# A nanobody against a DUF1971 domain-containing protein

The target is a DUF1971 domain-containing protein from Sphingomonadales.

Target sequence: MTEPYKSTPEFDQDSLPDALRKAHSTKEGVWGLLVVGKGAVRLVFHEPRREVSVRPGQPAVIPPQAVHHVETDGPMLMHVEFHTHDPSSAAG

Starting nanobody, numbered sequentially along the chain: EVQLVESGGGLVQAGGSLRLSCAASGFTVDDYQMTWYRQAPGKEREWVAAILYGGITAYADSVKGRFTISRDNSKNTVYLQMNSLKPEDTAVYYCNVFDIDDYGRVTQYWGQGTQVTVSS

A model of the two together, with the target as the first chain:
């Protein structure tokens, strides 16, 4: 099991920063792991366009430099963990 | 100390162009996600355009094809080239930097804004 080198605080449907709602990417070599604690969110990658429904127990990998945003549809809790390698090579 | 100073706003006729500048100090613009927002009176702040890590750009649908975000690392400045301006582009335009620090904390800094007024 890999450990992240940093993690965001927990966000809810009101506290999720606008940058994450519109367009965000990680730096080269930086992998994100979107973890949902309650509810669900929709992780949307821009190029190529694809959507991932993210629920508790089913975290989603965000590859380095991938442009994405998060859509909310009701109450939720989420955070993002950061890794220097694919945190789930089997899932990625 | 992080500071963002917008400039280049003004009054322009519809169909015209303006270039906004956001001069940054206290950090290097190439290392962060930089974003332009705008806010018209009585309206919520609207995301307009962003330049992301690696120089990848993203735009709101309402400005695609008309606005271009760019940066000049030698001047530590981000630009918004606004072409084919419409009265609905009238707003105060704000520059924003978004960062997730070494502890995972989200920080943002905003400029003071620059007024853009597009007359018909």
């Amino acid at each position: 099991m890999t450990e992240p080198y940093k993690s965001t605080p927990e966000f809810d449907q009101d506290s999720l920063p606008d940058a994450l709602r519109k367009a965000h990417s990680t730096k080269e070599g930086v992998w994100g792991l979107l973890v949902v604690g309650k509810g669900a969110v929709r992780l949307v990658f821009h190029e190529p366009r694809r959507e991932v429904s993210v629920r508790p127990g089913q975290p989603a990998v965000i590859p380095p430099q991938a442009v994405h945003h998060v859509e909310t549809d009701g109450p939720m809790l989420m955070h993002v963990e950061f890794h220097t390698h694919d945190p789930s090579s089997a899932a990625g | 100390e992080v500071q963002l100073v917008e400039s280049g706003g003004g009054l322009v006729q519809a169909g015209g162009s303006l270039r906004l500048s956001c001069a940054a100090s206290g950090f290097t613009v190439d290392d962060y996600q930089m974003t332009w927002y705008r806010q018209a009176p009585g309206k919520e702040r609207e995301w307009v355009a962003a330049i992301l890590y690696g120089g990848i750009t993203a735009y709101a649908d309402s400005v695609k094809g008309r606005f271009t975000i760019s940066r000049d690392n030698s001047k530590n400045t981000v630009y918004l080239q606004m072409n084919s301006l419409k009265p609905e582009d009238t707003a105060v335009y704000y520059c924003n930097v978004f960062d997730i620090d070494d502890y995972g904390r989200v920080t943002q800094y905003w400029g003071q804004g620059t007024q853009v007024t597009v007359s018909s």

All structures and outcomes here are computed rather than measured, and real binding may differ.

## CDR loops and the target's surface

Step 1. What does Y53E + A58P + V106T do to the starting design?

Prediction: A large loss, with no reliable placement of the binder. Originally, Tyr53 in CDR2 lies against the target's Ser25, Thr26 and Lys27, Ala58 grazes its Ala23, and Val106 in CDR3 meets its Phe11 and Pro17. Polar replacements may spoil this packing, but no substitution is isolated.

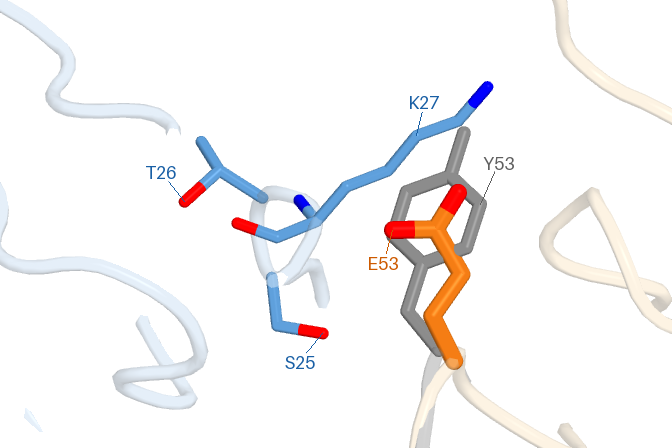
Y53E beside target Ser25, Thr26 and Lys27, with the old side chain gray, the new one orange and the target's residues blue. The close-ups each come from a single predicted structure, whose polar contacts are dashed; a bond that most other predictions lack is treated as absent in the text.

Step 2. How does Q33E + I56R + V106P compare with the start?

Prediction: The set is predicted to strengthen binding and becomes the incumbent, or best design so far. In CDR1, Gln33 hydrogen-bonds to the target's Ala23 backbone, whereas Glu33 bonds to its His24 and Ser25, plausibly because a carboxylate is a good acceptor. Pro106 adds the target's Pro9 to valine's contacts, and Arg56, like isoleucine, rests on target Val67. Binder Tyr53 also gains a backbone hydrogen bond to target Ser25.

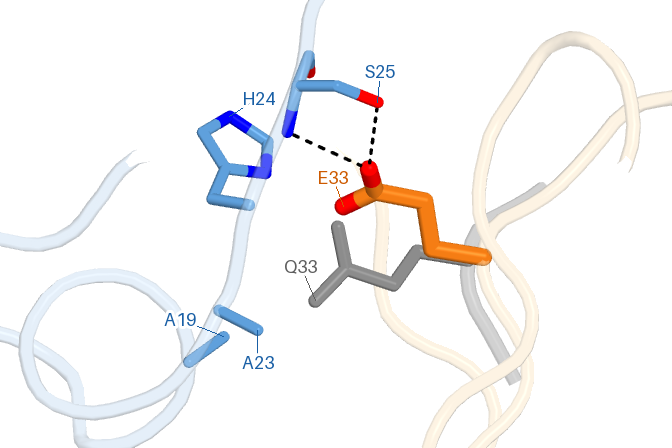
Q33E with target Ala23, His24 and Ser25.

Step 3. What follows from I100F alone?

Prediction: A gain, which is carried forward. This CDR3 position keeps its backbone hydrogen bond to the target's Lys6 and its packing on Thr8 and Phe82. The ring also reaches target Phe11, Leu20 and His24, suggesting that it fills a largely nonpolar space better than isoleucine.

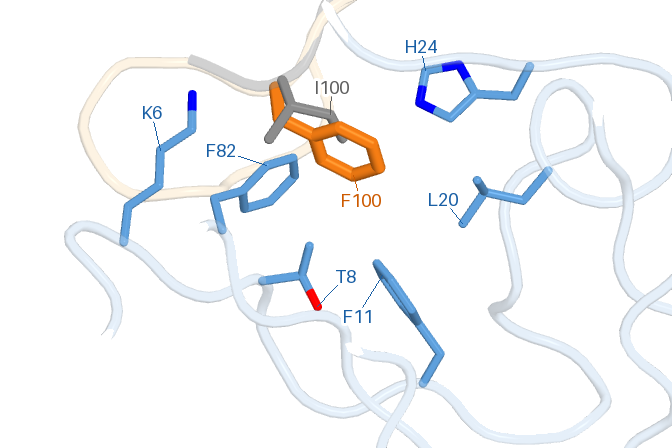
I100F among target Lys6, Thr8, Phe11, Leu20, His24 and Phe82.

Step 4. How does Y32E + D102E + Y103H fare?

Prediction: It is superior by the score and becomes the incumbent. The contacts do not explain why. Before and after, binder position 32 has no stable partner, while 102 and 103 only brush the target's Lys6 and Ser7. Binder Phe100 even loses touch with target Phe11.

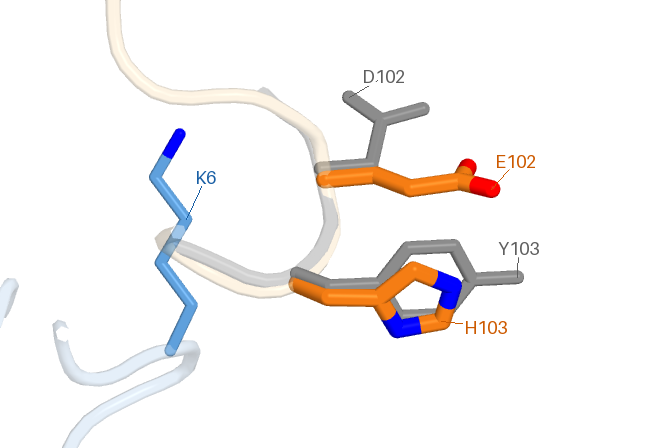
D102E + Y103H near target Lys6.

## Around binder positions 53, 98 and 106

Step 5. What happens with E33Y + L52T + Y53Q + F100V?

Prediction: A large loss, and the model cannot settle on a pose. The set removes Glu33's carboxylate and shrinks three packing residues, including Leu52, which covers the target's Ala23, His24 and Val67. Any of these could contribute.

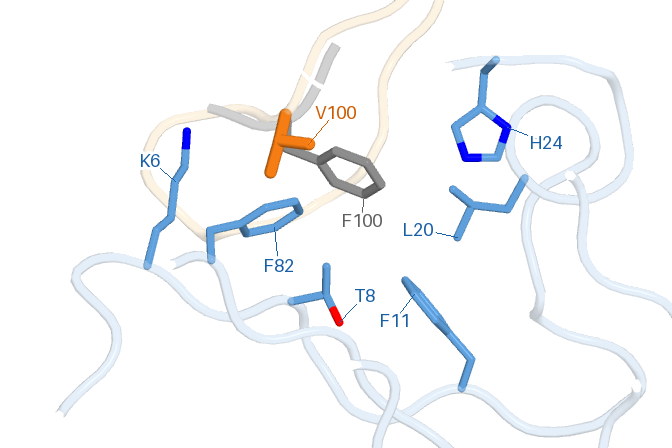
F100V with target Lys6, Thr8, Leu20, His24 and Phe82.

Step 6. What is the effect of Y53P + E102D + P106L?

Prediction: It is predicted to weaken binding sharply. Pro53 keeps the target's Thr26 and Lys27 but loses Ser25, perhaps because proline has no backbone NH to donate. Binder Glu33 loses Ser25 as well. Leu106 retains only target Pro17 of proline's three partners, while Asp102 stays peripheral.

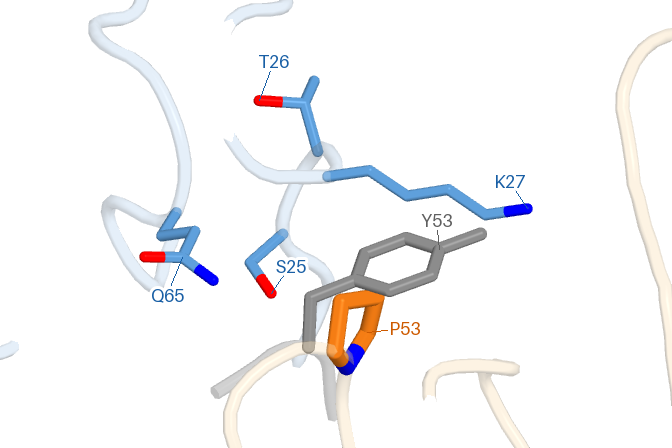
Y53P beside target Ser25, Thr26 and Lys27.

Step 7. Where does Y53I + F98K + P106L leave the design?

Prediction: Far below the incumbent by the score, without a dependable pose. Two aromatic rings disappear, including Phe98 in CDR3, which lies on the target's Pro17 and Ala19. Lysine's charge probably suits that nonpolar patch poorly.

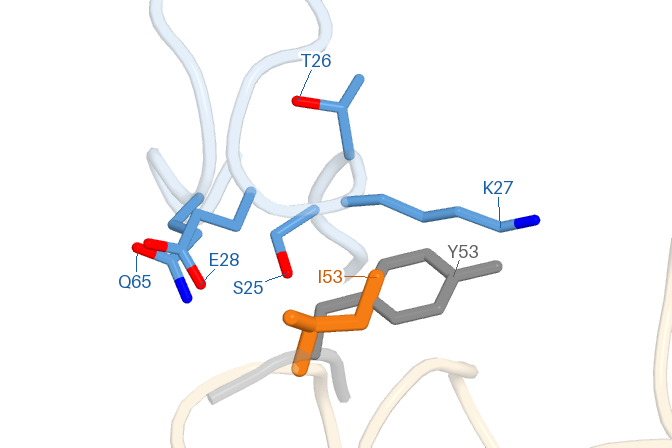
Y53I near target Ser25, Thr26 and Lys27.

Step 8. What comes of R56L + F98I + G104N + P106L?

Prediction: A large loss. Leu56 cannot form the salt bridge that the incumbent's Arg56 makes with target Glu47. Ile98 only skims the target's Pro17 and Ala19, and Leu106 loses Pro17. Asn104 gains a hydrogen bond to the target's Ser7 backbone, but binder Phe100 leaves target Leu20 and His24.

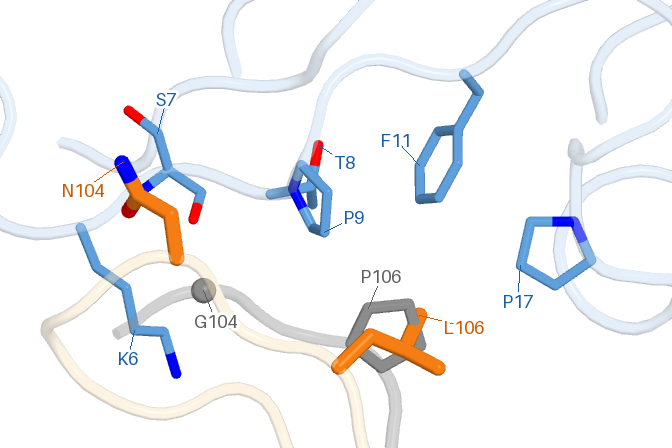
P106L + G104N with target Ser7, Pro9, Phe11 and Pro17.

Step 9. How does F100I + G104P + P106L change the interface?

Prediction: It is predicted to diminish binding greatly. Position 100 loses the target's Phe82 and its backbone bond to Lys6, while Leu106 loses target Pro17. Gly104 lightly touches the target from Lys6 to Pro9, but proline makes no lasting contact. Its rigidity may reshape CDR3.

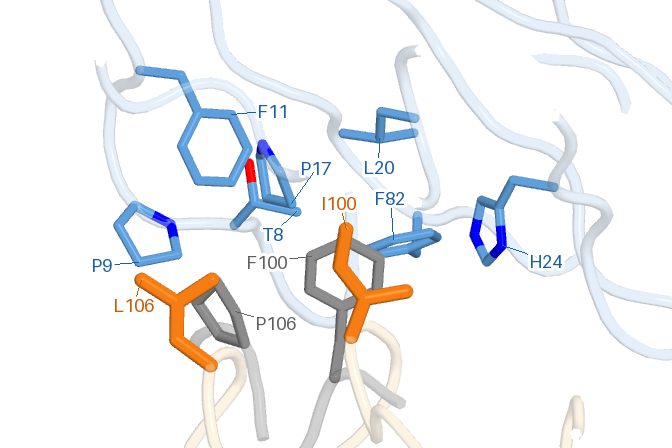
F100I + P106L among target Thr8, Pro9, Phe11, Pro17 and Phe82.

Step 10. What is expected of R56S + A58E + F98Q + E102R?

Prediction: A large loss. Glu58 gains a hydrogen bond to the target's His46 and packs on its Ala23 and Val67, but Ser56 gives up the salt bridge and most contact with Val67. Polar Gln98 hardly meets target Pro17 and Ala19, and Arg102 remains marginal. Lost nonpolar packing may outweigh the new contacts.

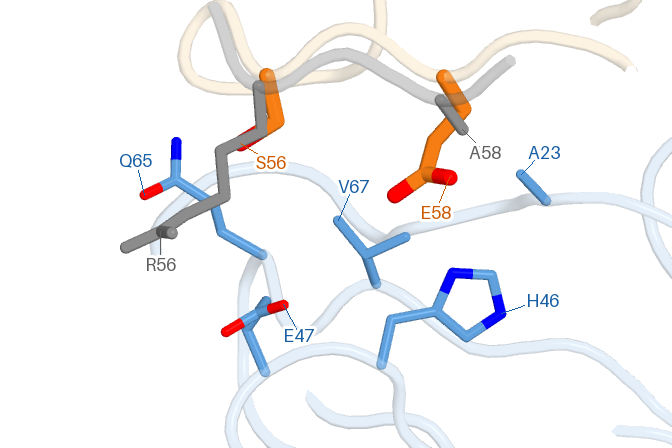
A58E + R56S near target Ala23, His46, Glu47 and Val67.

## CDR3 and its neighbors

Step 11. How does Y53F + F98I + G104F compare?

Prediction: It is far inferior by the score. Phe53 preserves tyrosine's contacts, so the trouble more likely lies in CDR3. Ile98 has no stable partner, Phe104 only grazes the target's Pro9, and binder Phe100 loses both target Phe82 and the bond to Lys6.

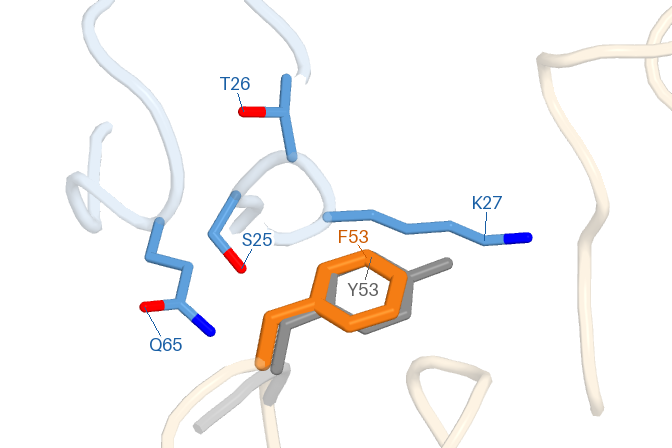
Y53F beside target Ser25, Thr26 and Lys27.

Step 12. What does Y53H + G54F + G104M bring?

Prediction: A large loss. Where the glycines scarcely touch, Phe54 packs on the target's Lys27, Glu28 and Gln65, and Met104 on its Lys6, Ser7, Thr8 and Phe82. Yet His53 loses target Ser25, and binder Phe100 loses target Leu20 and the Lys6 bond. The added bulk may displace established contacts.

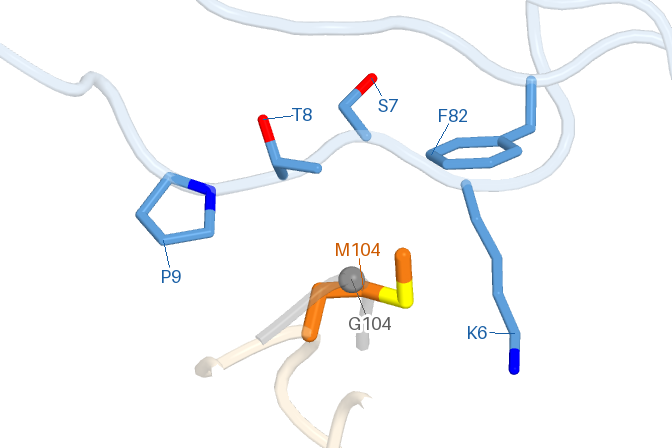
G104M with target Lys6, Ser7, Thr8 and Phe82.

Step 13. What happens with F98L alone?

Prediction: Binding is predicted to weaken greatly. Phenylalanine packs against the target's Pro17 and Ala19, whereas leucine only brushes them and Leu20. Hydrophobicity seems insufficient without the ring's reach and flat face, which also fits the poor results of sets containing Ile98, Lys98 or Gln98.

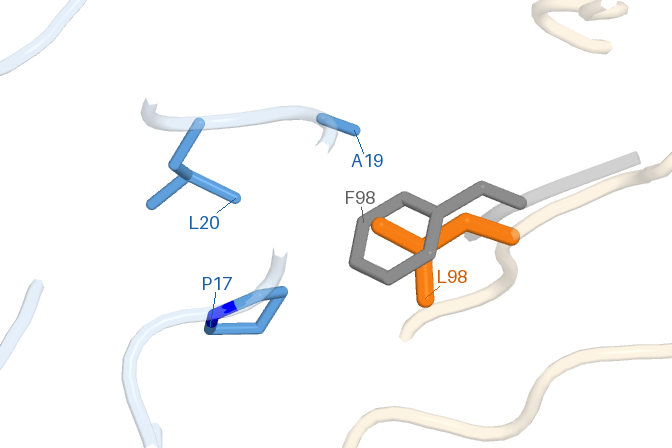
F98L beside target Pro17, Ala19 and Leu20.

Step 14. How does D31R + F100D + G104L fare?

Prediction: A large loss, with no trustworthy pose. Asp100 would put a charge where phenylalanine meets the target's Leu20 and Phe82. Arg31 could repel nearby target Lys27, and Leu104 could crowd CDR3, though these effects cannot be separated.

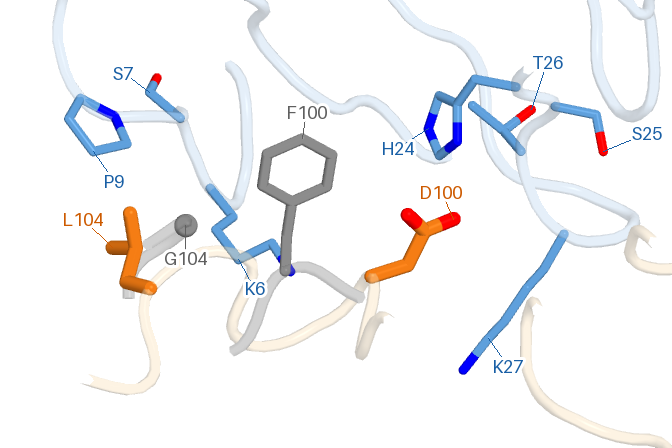
F100D + G104L near target Lys6, Ser7, Pro9 and His24.

Step 15. What results from E33F + G54A + D99N + F100L?

Prediction: It is predicted to diminish binding severely, and the pose is uncertain. Phe33 cannot reproduce glutamate's side-chain bonds to the target's His24 and Ser25, and Leu100 removes a packing ring. Binder positions 54 and 99 have only faint contacts to lose.

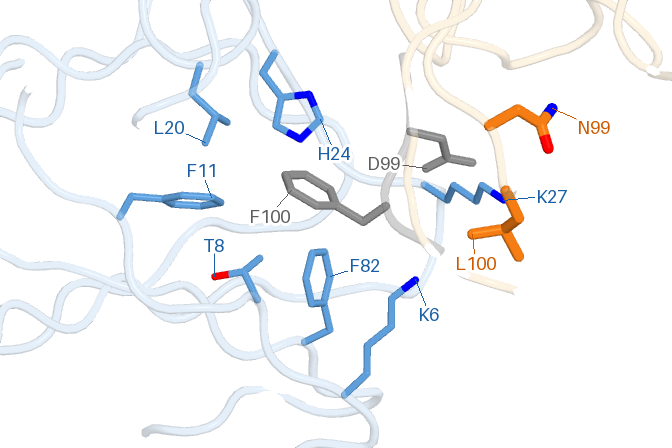
F100L + D99N overlaid on the incumbent's pose, with target Lys6, Leu20, His24, Lys27 and Phe82.

Step 16. What does E33Q + G54D + E102W do?

Prediction: It produces a large loss. Gln33 returns to the target's Ala23 backbone, giving up the bonds to His24 and Ser25, and binder Tyr53 loses its own Ser25 bond. Asp54 and Trp102 remain marginal. This mirrors step 2 and points to glutamate's value without proving it.

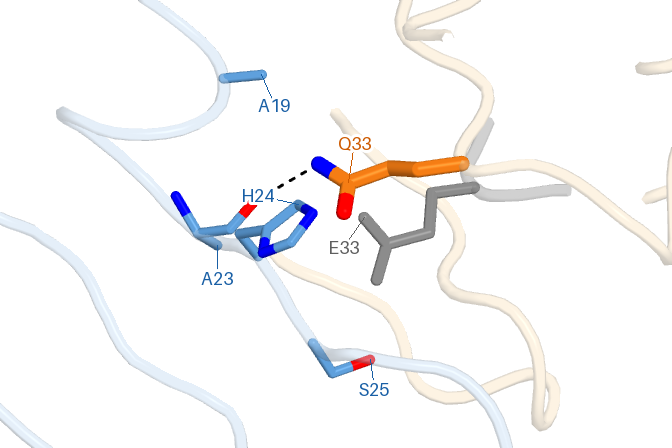
E33Q with target Ala23, His24 and Ser25.

Step 17. What is the effect of F100I alone?

Prediction: It is inferior by the score, so Phe100 stays. Isoleucine holds the target's Lys6, Thr8 and Phe82 but no longer reaches Leu20 or His24. As in step 3, the larger side chain appears to fit better.

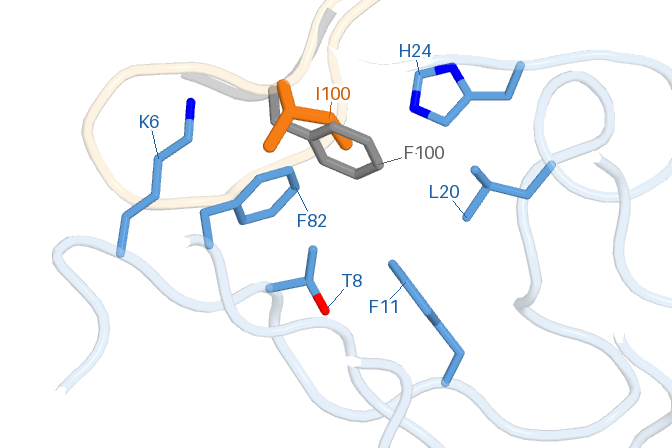
F100I among target Lys6, Thr8, Leu20, His24 and Phe82.

Step 18. How does D99Y + F100I + E102Y + Q108E compare?

Prediction: The combination is predicted to boost binding and becomes the incumbent. Ile100 again lacks target Leu20 and His24, but binder Phe98 picks up Leu20, and binder Glu32 forms a salt bridge with target Lys27. Tyr99, Tyr102 and Glu108 make little or no contact, and binder Glu33, Tyr37 and Tyr53 each lose a hydrogen bond. Since F100I alone is unfavorable, the other substitutions presumably compensate, though the contacts do not clearly show how.

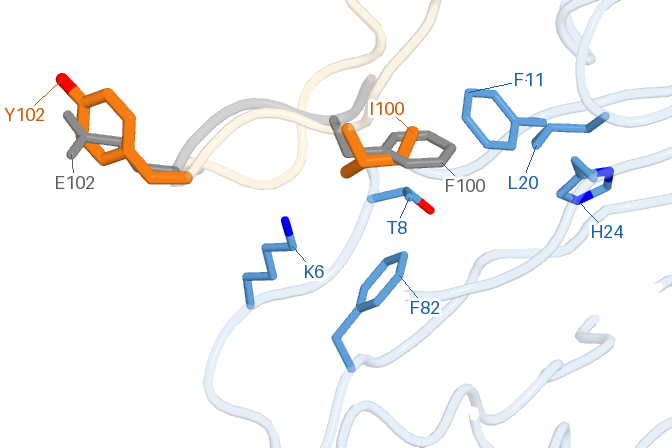
F100I + E102Y near target Lys6, Thr8, Leu20 and Phe82.

## The whole interface

The design from step 18 is the best overall, with a confidently modelled interface and a large predicted gain over the start. It carries Y32E + Q33E + I56R + D99Y + D102Y + Y103H + V106P + Q108E.

Final sequence: EVQLVESGGGLVQAGGSLRLSCAASGFTVDDEEMTWYRQAPGKEREWVAAILYGGRTAYADSVKGRFTISRDNSKNTVYLQMNSLKPEDTAVYYCNVFYIDYHGRPTEYWGQGTQVTVSS

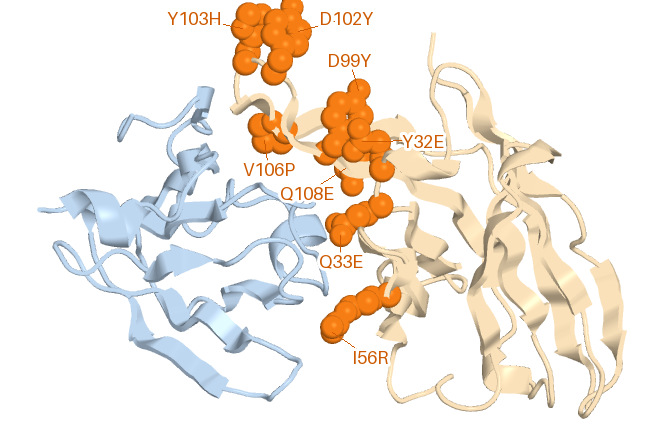
The final complex, with the target pale blue, the binder pale orange and side chains that differ from the start as orange spheres.

In CDR3, the predictions favor Phe98 against the target's Pro17, Ala19 and Leu20, and compact Pro106 against its Pro9, Phe11 and Pro17. Position 100 calls for a sizable hydrophobic side chain beside target Thr8 and Phe82. Phenylalanine is preferred in direct comparisons, although the best design has isoleucine. The backbones of binder residues 100 and 101 hydrogen-bond to target Lys6.

Along the target's Lys22 to Lys27, the favored arrangement has acidic Glu33 bonding to Ser25 and Glu32 pairing with Lys27. The binder's Trp47, Leu52 and Tyr53 supply aromatic and aliphatic packing.

The predictions argue most directly against losing the Phe98 ring. Replacing binder Tyr53, Gly54 or Gly104, putting leucine at 106, or placing a charge at 100 also accompanies large losses every time, though only in combination with other substitutions.